Q: The target is a DUF4902 domain-containing protein from Xanthomonadales: MLKTLTSWWKNRQQARREALMFERQVVVSFDDTSVSATFPSGEVQSIAWTDVDCVAIETNDSGPWDADVWWLLEGAATRVAYPQGATGDSEMLDQFSDRFPRFNDAAVIEAVGCTSNARFVCWQRGGEA

The starting nanobody, numbered sequentially along its chain, is: EVQLVESGGGLVQAGGFLRLSCELRGSRVHLYWVAWFRQAPGKEREFVAGMGGTTEYAEFVKGRFTISRDNAKSTVYLQMSSLKPEDTAIYFCARGPLLRRSTDPEDYDYWGRGTQVTVSS

Predicted complex (target, then binder):
């Protein structure tokens, strides 16, 4: 009985660790001009800061291989999506706060508490006027 | 750049108390999960307490420690009471993932240098 419970707990921890490892394989980076996300497949998504019309968070309850929380920088023709936990992620919120006037901290906090599929708009061009 | 600076460690008698502080320089503390870890000699670093939108405590804390924060000072505190010799360790502050609680040290990108807590019997 005790060994069986320990095995189940160890297996659950391993699955979560593996999911976090997949998130870290996505690389998000930026410079003064643009934001880019590079995926393990070699796919690259890129958007100029000036082309961003909306910054949002989408939460989901998909399987163990999908990230639960995704950041989206959306423009008219392009977008960049990266999961929370991506390599380089740790600086991104600070960048959004600096670059986007009236960036909505409350939307970010609300997204933390969400356990379902949902979308939270953190910034939208023209929305702060 | 983001820097975490711990303070408040020292030598205290068993049953005593200490308040540890962690100043986050170059970052807004209220948007991040911030946690305290500790490491005794020859042991692995272990989660003590964490705070973001919620709080979480390790089982060995048992209501003896309280985590809190002051957003205006970008500082997270660990109020430690009823201290035991077993609490002797280096205590580290770490900034965790945005929007995700974690007790796993590998999930933290920014660490302080640590502050020593020594509890005498």
């Amino acid at each position: 009985m005790l060994k069986t419970l320990t095995s189940w707990w160890k297996n659950r921890q391993q699955a979560r660790r593996e999911a976090l490892m997949f998130e870290r394989q996505v690389v998000v980076s930026f410079d003064d001009t643009s934001v880019s996300a590079t995926f393990p497949s070699g796919e690259v998504q890129s958007i100029a800061w000036t082309d961003v019309d909306c910054v949002a968070i989408e939460t989901n309850d998909s399987g163990p291989w999908d990230a639960d929380v995704w950041w989206l920088l959306e423009g008219a023709a392009t977008r960049v999506a990266y999961p929370q936990g991506a390599t380089g992620d740790s600086e991104m919120l600070d960048q959004f706060s600096d670059r986007f006037p009236r960036f909505n901290d409350a939307a970010v906090i609300e997204a933390v508490g969400c356990t379902s599929n949902a979308r939270f708009v953190c910034w939208q061009r023209g929305g702060e006027a | 750049e983001v820097q975490l600076v711990e303070s408040g460690g020292g030598l205290v008698q068993a049953g005593g108390f200490l308040r540890l502080s962690c100043e986050l320089r170059g970052s807004r503390v209220h948007l991040y999960w911030v946690a305290w870890f500790r490491q005794a000699p020859g042991k692995e670093r272990e989660f003590v307490a964490g705070m973001g939108g919620t709080t979480e405590y390790a089982e060995f804390v048992k209501g003896r420690f309280t985590i809190s924060r002051d957003n205006a000072k970008s500082t997270v505190y660990l109020q430690m009471s009823s201290l035991k010799p077993e609490d002797t360790a280096i205590y580290f502050c770490a900034r965790g993932p945005l929007l995700r609680r974690s007790t796993d040290p590998e999930d933290y990108d920014y660490w302080g240098r640590g502050t020593q807590v020594t509890v005498s019997s």

A: All structures and binding outcomes discussed here are computed predictions, and none is a measurement.

Q: What does Y32->L + Y110->T do to the binder?

A: It is expected to hurt. In the parent, Y32 in CDR1 rests against target L93 and hydrogen-bonds to target D94, while Y110 in CDR3 touches target S90. The candidate cannot be placed reliably on the target. Losing either aromatic ring could be responsible, and the starting design remains the parent.

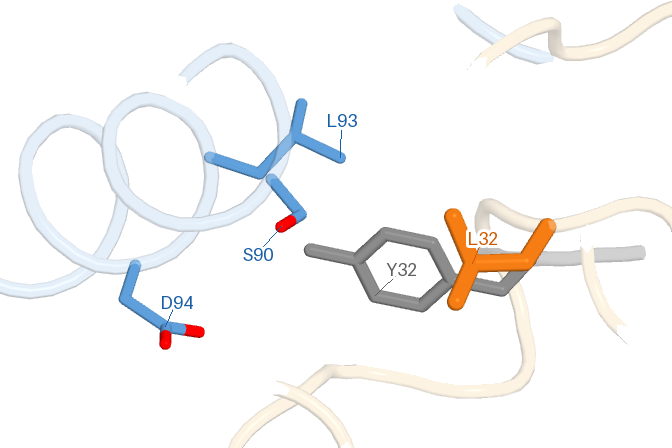
Binder swap Y32->L, with the old side chain gray, the new one orange, and target S90, L93 and D94 blue. The close-ups each come from a single predicted structure, whose polar contacts are dashed; a bond that most other predictions lack is treated as absent in the text.

Q: What about Y32->F?

A: That is predicted to be tolerated, with little change. Phenylalanine gives up the hydrogen bond to target D94, but keeps touching L93 and reaches S90. The binder shifts, and its S27 bonds to D94 instead. The hydroxyl therefore seems dispensable, though the swap is not adopted.

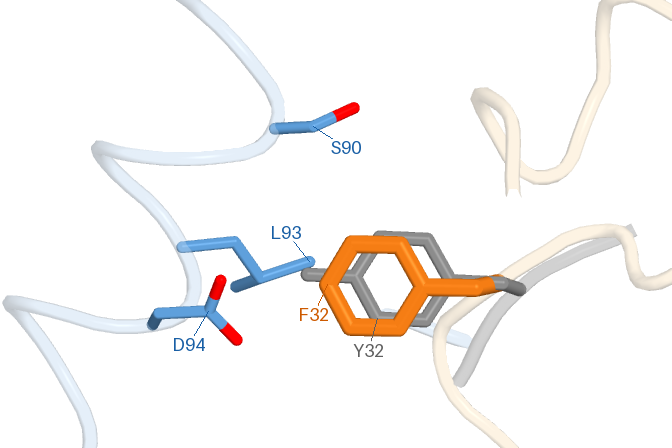
Y32->F beside target S90, L93 and D94.

Q: How does L99->Y in CDR3 fare?

A: Predicted affinity increases greatly, and this becomes the parent. Leucine lies against target V112, whereas tyrosine meets Q84 in a target loop. The binder repositions, gaining a hydrogen bond from S27 to target D94 and losing, among other contacts, the one from L98 to target W71. A larger ring with a polar tip may suit that loop, although the benefit could also come from the rearrangement.

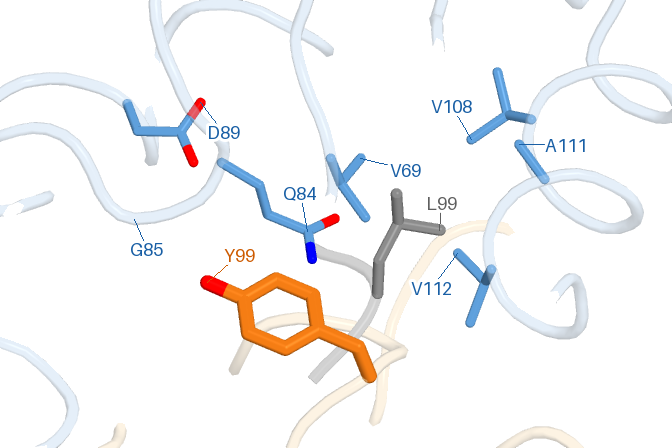
L99->Y among target residues including Q84, G85, D89 and V112.

Q: And L31->S in CDR1?

A: It is predicted to be very damaging, so the parent stays. L31 nestles against L93, D105 and V108 on the target's helices, and with serine no dependable binding arrangement emerges. A small polar side chain probably cannot cover this largely hydrophobic patch.

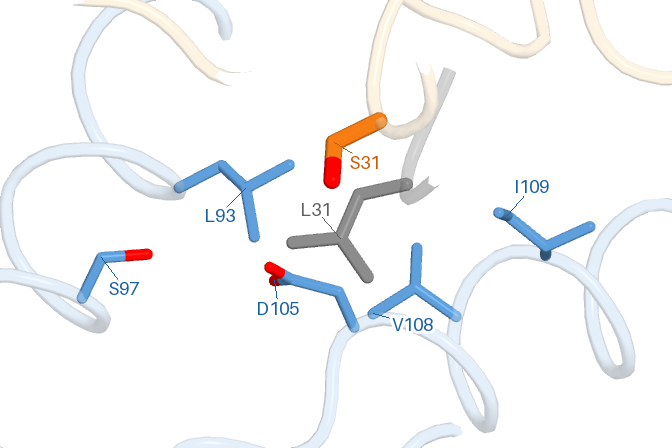
L31->S near target L93, D105 and V108.

Q: What happens with S27->A, also in CDR1?

A: Predicted affinity is about unchanged, and the parent is retained. Alanine loses serine's hydrogen bond to target D94 and only grazes that residue. As the binder shifts, its Y99 gains contacts with target G85 and D89, while its L31 leaves target L93. Either the serine bond matters little or the new contacts compensate.

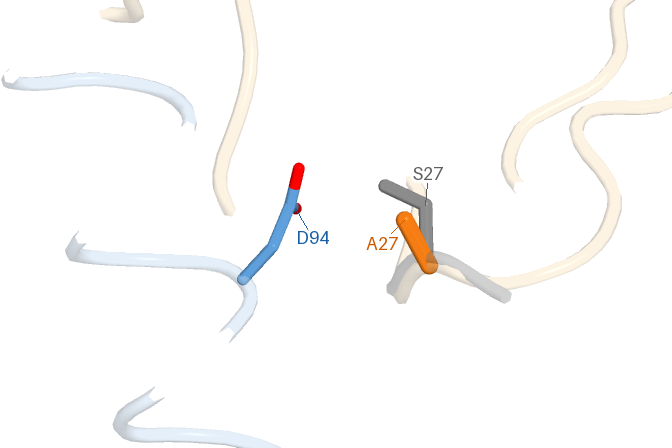
S27->A next to target D94.

Q: What is the prediction for L31->F?

A: This is expected to hurt badly and is dropped. Leucine's fit against target L93, D105 and V108 gives way to a complex too uncertain to interpret. Since serine also fares poorly, the site seems to require leucine's size and shape as well as its hydrophobicity.

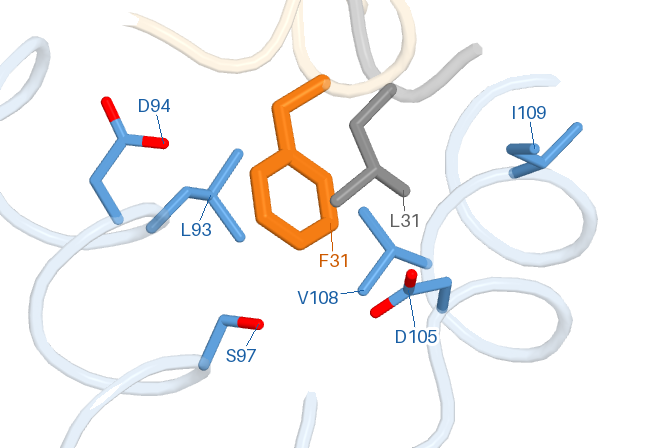
L31->F facing target L93, D105, V108 and I109.

Q: How about S27->H + E106->S?

A: Predicted affinity decreases, so neither swap is kept. Histidine only brushes target D94, where serine forms a hydrogen bond. In CDR3, E106 has no consistent partner, and its replacement hardly reaches target R24. Binder Y110 gains a hydrogen bond to target S90, evidently without making up the difference. The effects of the two swaps cannot be separated.

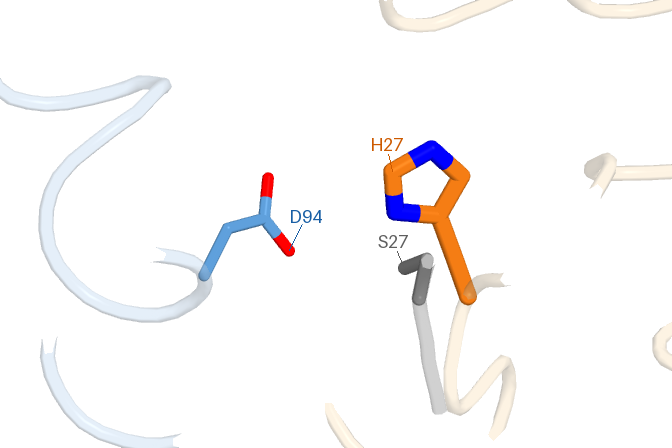
S27->H alongside target D94.

Q: What is the effect of R95->Y in CDR3?

A: It is predicted to be highly damaging, and the parent keeps its arginine. R95 forms a salt bridge with target D94 and a hydrogen bond to the backbone of target S90. With tyrosine, the binder's position on the target becomes uncertain. A neutral, rigid ring probably cannot replace the charge and reach that let arginine serve both partners.

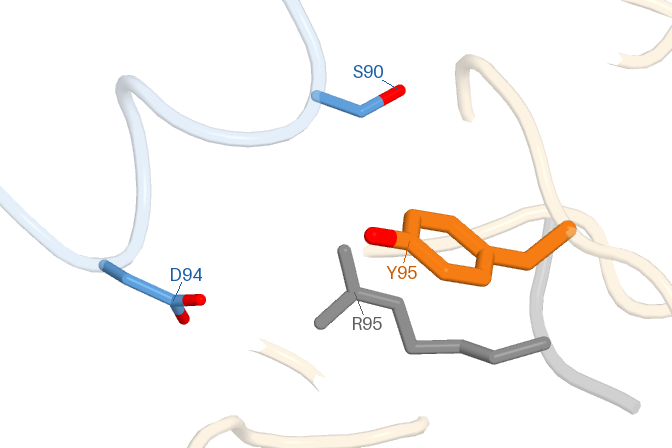
R95->Y near target S90 and D94.

Q: And S27->Y?

A: It is predicted to be damaging, and serine stays. Tyrosine leans on target D94 without serine's hydrogen bond, although binder R28 and Y99 gain bonds to target S97 and D89, respectively. Alanine loses the same bond harmlessly, so bulk at position 27 is the likelier problem.

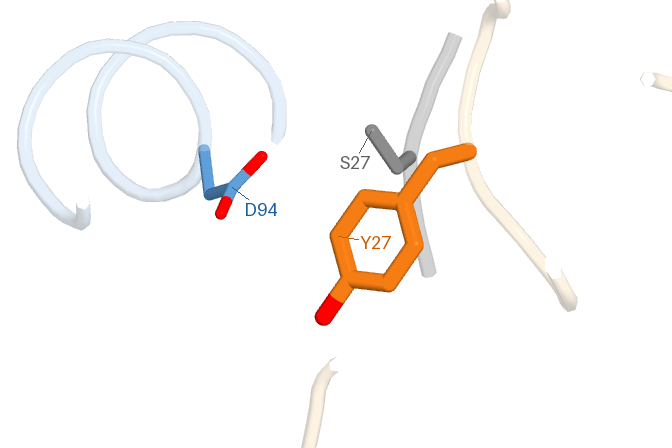
S27->Y with target D94.

Q: What comes of H30->S + Y99->L?

A: Predicted affinity decreases sharply, and the parent stands. H30 in CDR1 touches and hydrogen-bonds to target D105, whereas serine makes no lasting contact. Leucine at 99 leaves target Q84 and returns to V112, and binder S27 loses its bond to target D94. Undoing the favorable tyrosine swap plausibly explains much of the decline, leaving the cost of H30->S unknown.

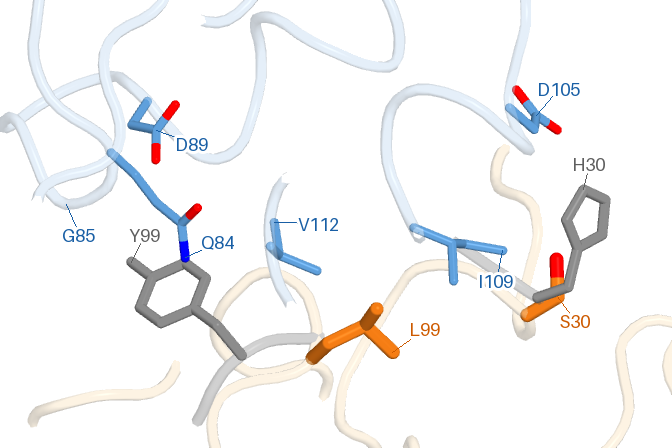
H30->S + Y99->L with target residues including Q84, D105 and V112.

Q: What does L98->E do in CDR3?

A: It is expected to hurt severely and is set aside. In the parent, L98 sits against target I109 and V112, while the glutamate candidate has no trustworthy placement. Pressing a carboxylate onto those nonpolar side chains would probably strip away its water without offering a polar partner.

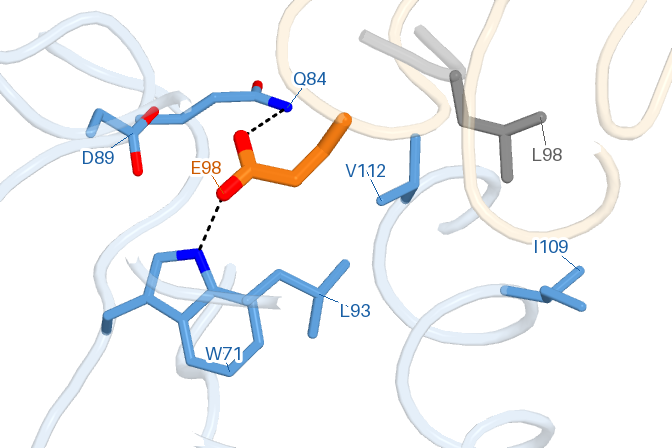
L98->E amid target residues including W71, I109 and V112.

Q: How does Y32->F + R100->Y turn out?

A: The pair is predicted to be advantageous, and both swaps carry forward. F32 again trades the hydrogen bond to target D94 for contact with S90, keeping L93. In CDR3, R100 sits near the similarly positive target R16, whereas tyrosine can lie against it. Binder Y99 also gains contacts with target G85 and D89. Relief of repulsion is an attractive explanation, but no candidate isolates R100->Y.

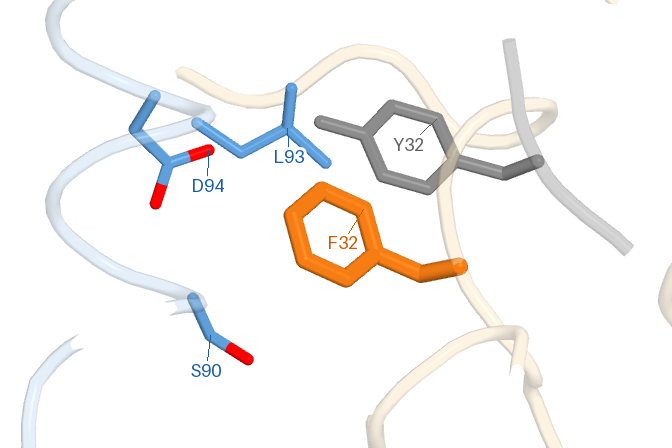
Y32->F shown with target S90, L93 and D94.

Q: And R101->P + D109->T, both in CDR3?

A: This is expected to help, and it becomes the parent. D109 lies near the negative target E91, and threonine removes that like-charge pairing without a steady contact of its own. Binder Y110 now touches and hydrogen-bonds to E91, and F32 reaches target D94. Neither arginine nor proline at 101 consistently meets the target. Proline might stiffen the loop, but the contacts cannot establish its contribution.

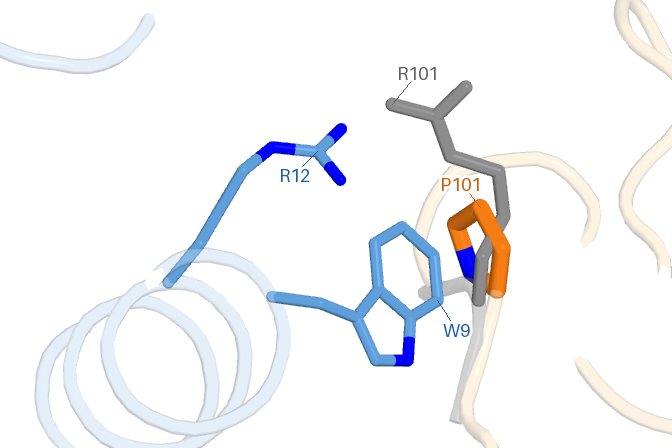
R101->P with target W9 and R12.

Q: What about F32->L + Y110->F?

A: Predicted affinity decreases steeply, and neither is adopted. F32 spans target S90, L93 and D94, but leucine merely skims L93. F110 still touches target E91 but cannot hydrogen-bond to it. The binder also shifts, losing the bonds from S27 to target D94 and from R28 to the backbone of target S97. Either swap, or both, may be responsible.

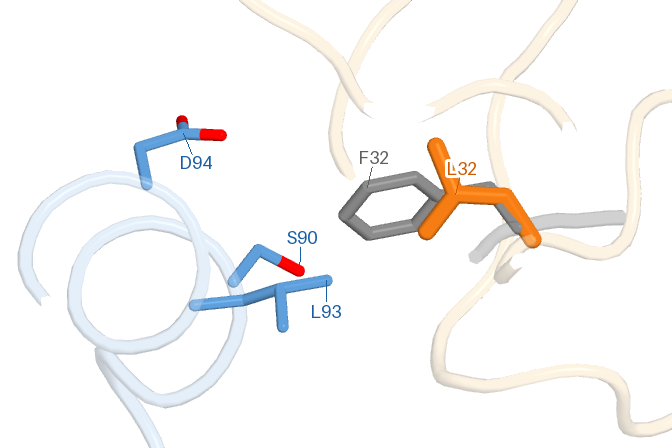
F32->L near target S90, L93 and D94.

Q: How does F32->Y fare?

A: It is predicted to be damaging, so phenylalanine stays. Tyrosine keeps touching target L93 and hydrogen-bonds to D94, but loses contact with S90, while binder S27 and R28 lose their bonds to target D94 and S97. The hydroxyl may compete with S27 for D94. The two rings are about equivalent in the starting design, so this preference appears to depend on the surrounding sequence.

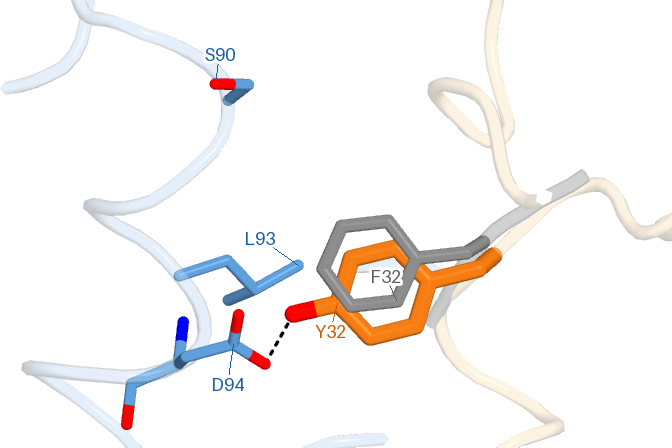
F32->Y beside target S90, L93 and D94.

Q: Which design comes out best overall?

A: The one carrying Y32->F + L99->Y + R100->Y + R101->P + D109->T, which has a confidently modelled interface and far higher predicted affinity than the start: EVQLVESGGGLVQAGGFLRLSCELRGSRVHLFWVAWFRQAPGKEREFVAGMGGTTEYAEFVKGRFTISRDNAKSTVYLQMSSLKPEDTAIYFCARGPLYYPSTDPEDYTYWGRGTQVTVSS

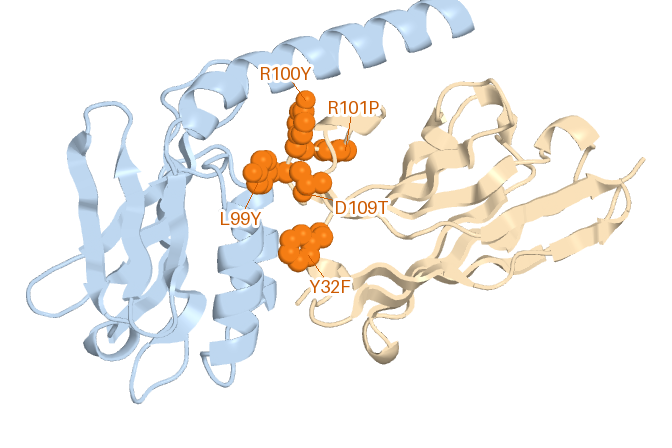
The whole final complex, with the target pale blue, the binder pale orange and the changed side chains as orange spheres.

Q: What does this target want from a binder?

A: The predictions favor a hydrophobic center, with binder L31 against target L93 and V108, L98 against target I109 and V112, and an aromatic ring at 32, preferably phenylalanine in the final setting. They favor tyrosine at 99, reaching target Q84, G85 and D89. Around this center, binder R95 pairs with target D94, R28 and H30 engage target D105, and D104 and D107 form salt bridges with target R17. Uncharged residues at 100 and 109, avoiding like charges near target R16 and E91, also look favorable, though that evidence comes from paired swaps. The predictions argue against bulk at 27, serine or phenylalanine at 31, tyrosine in place of the charge at 95, and an acid at 98.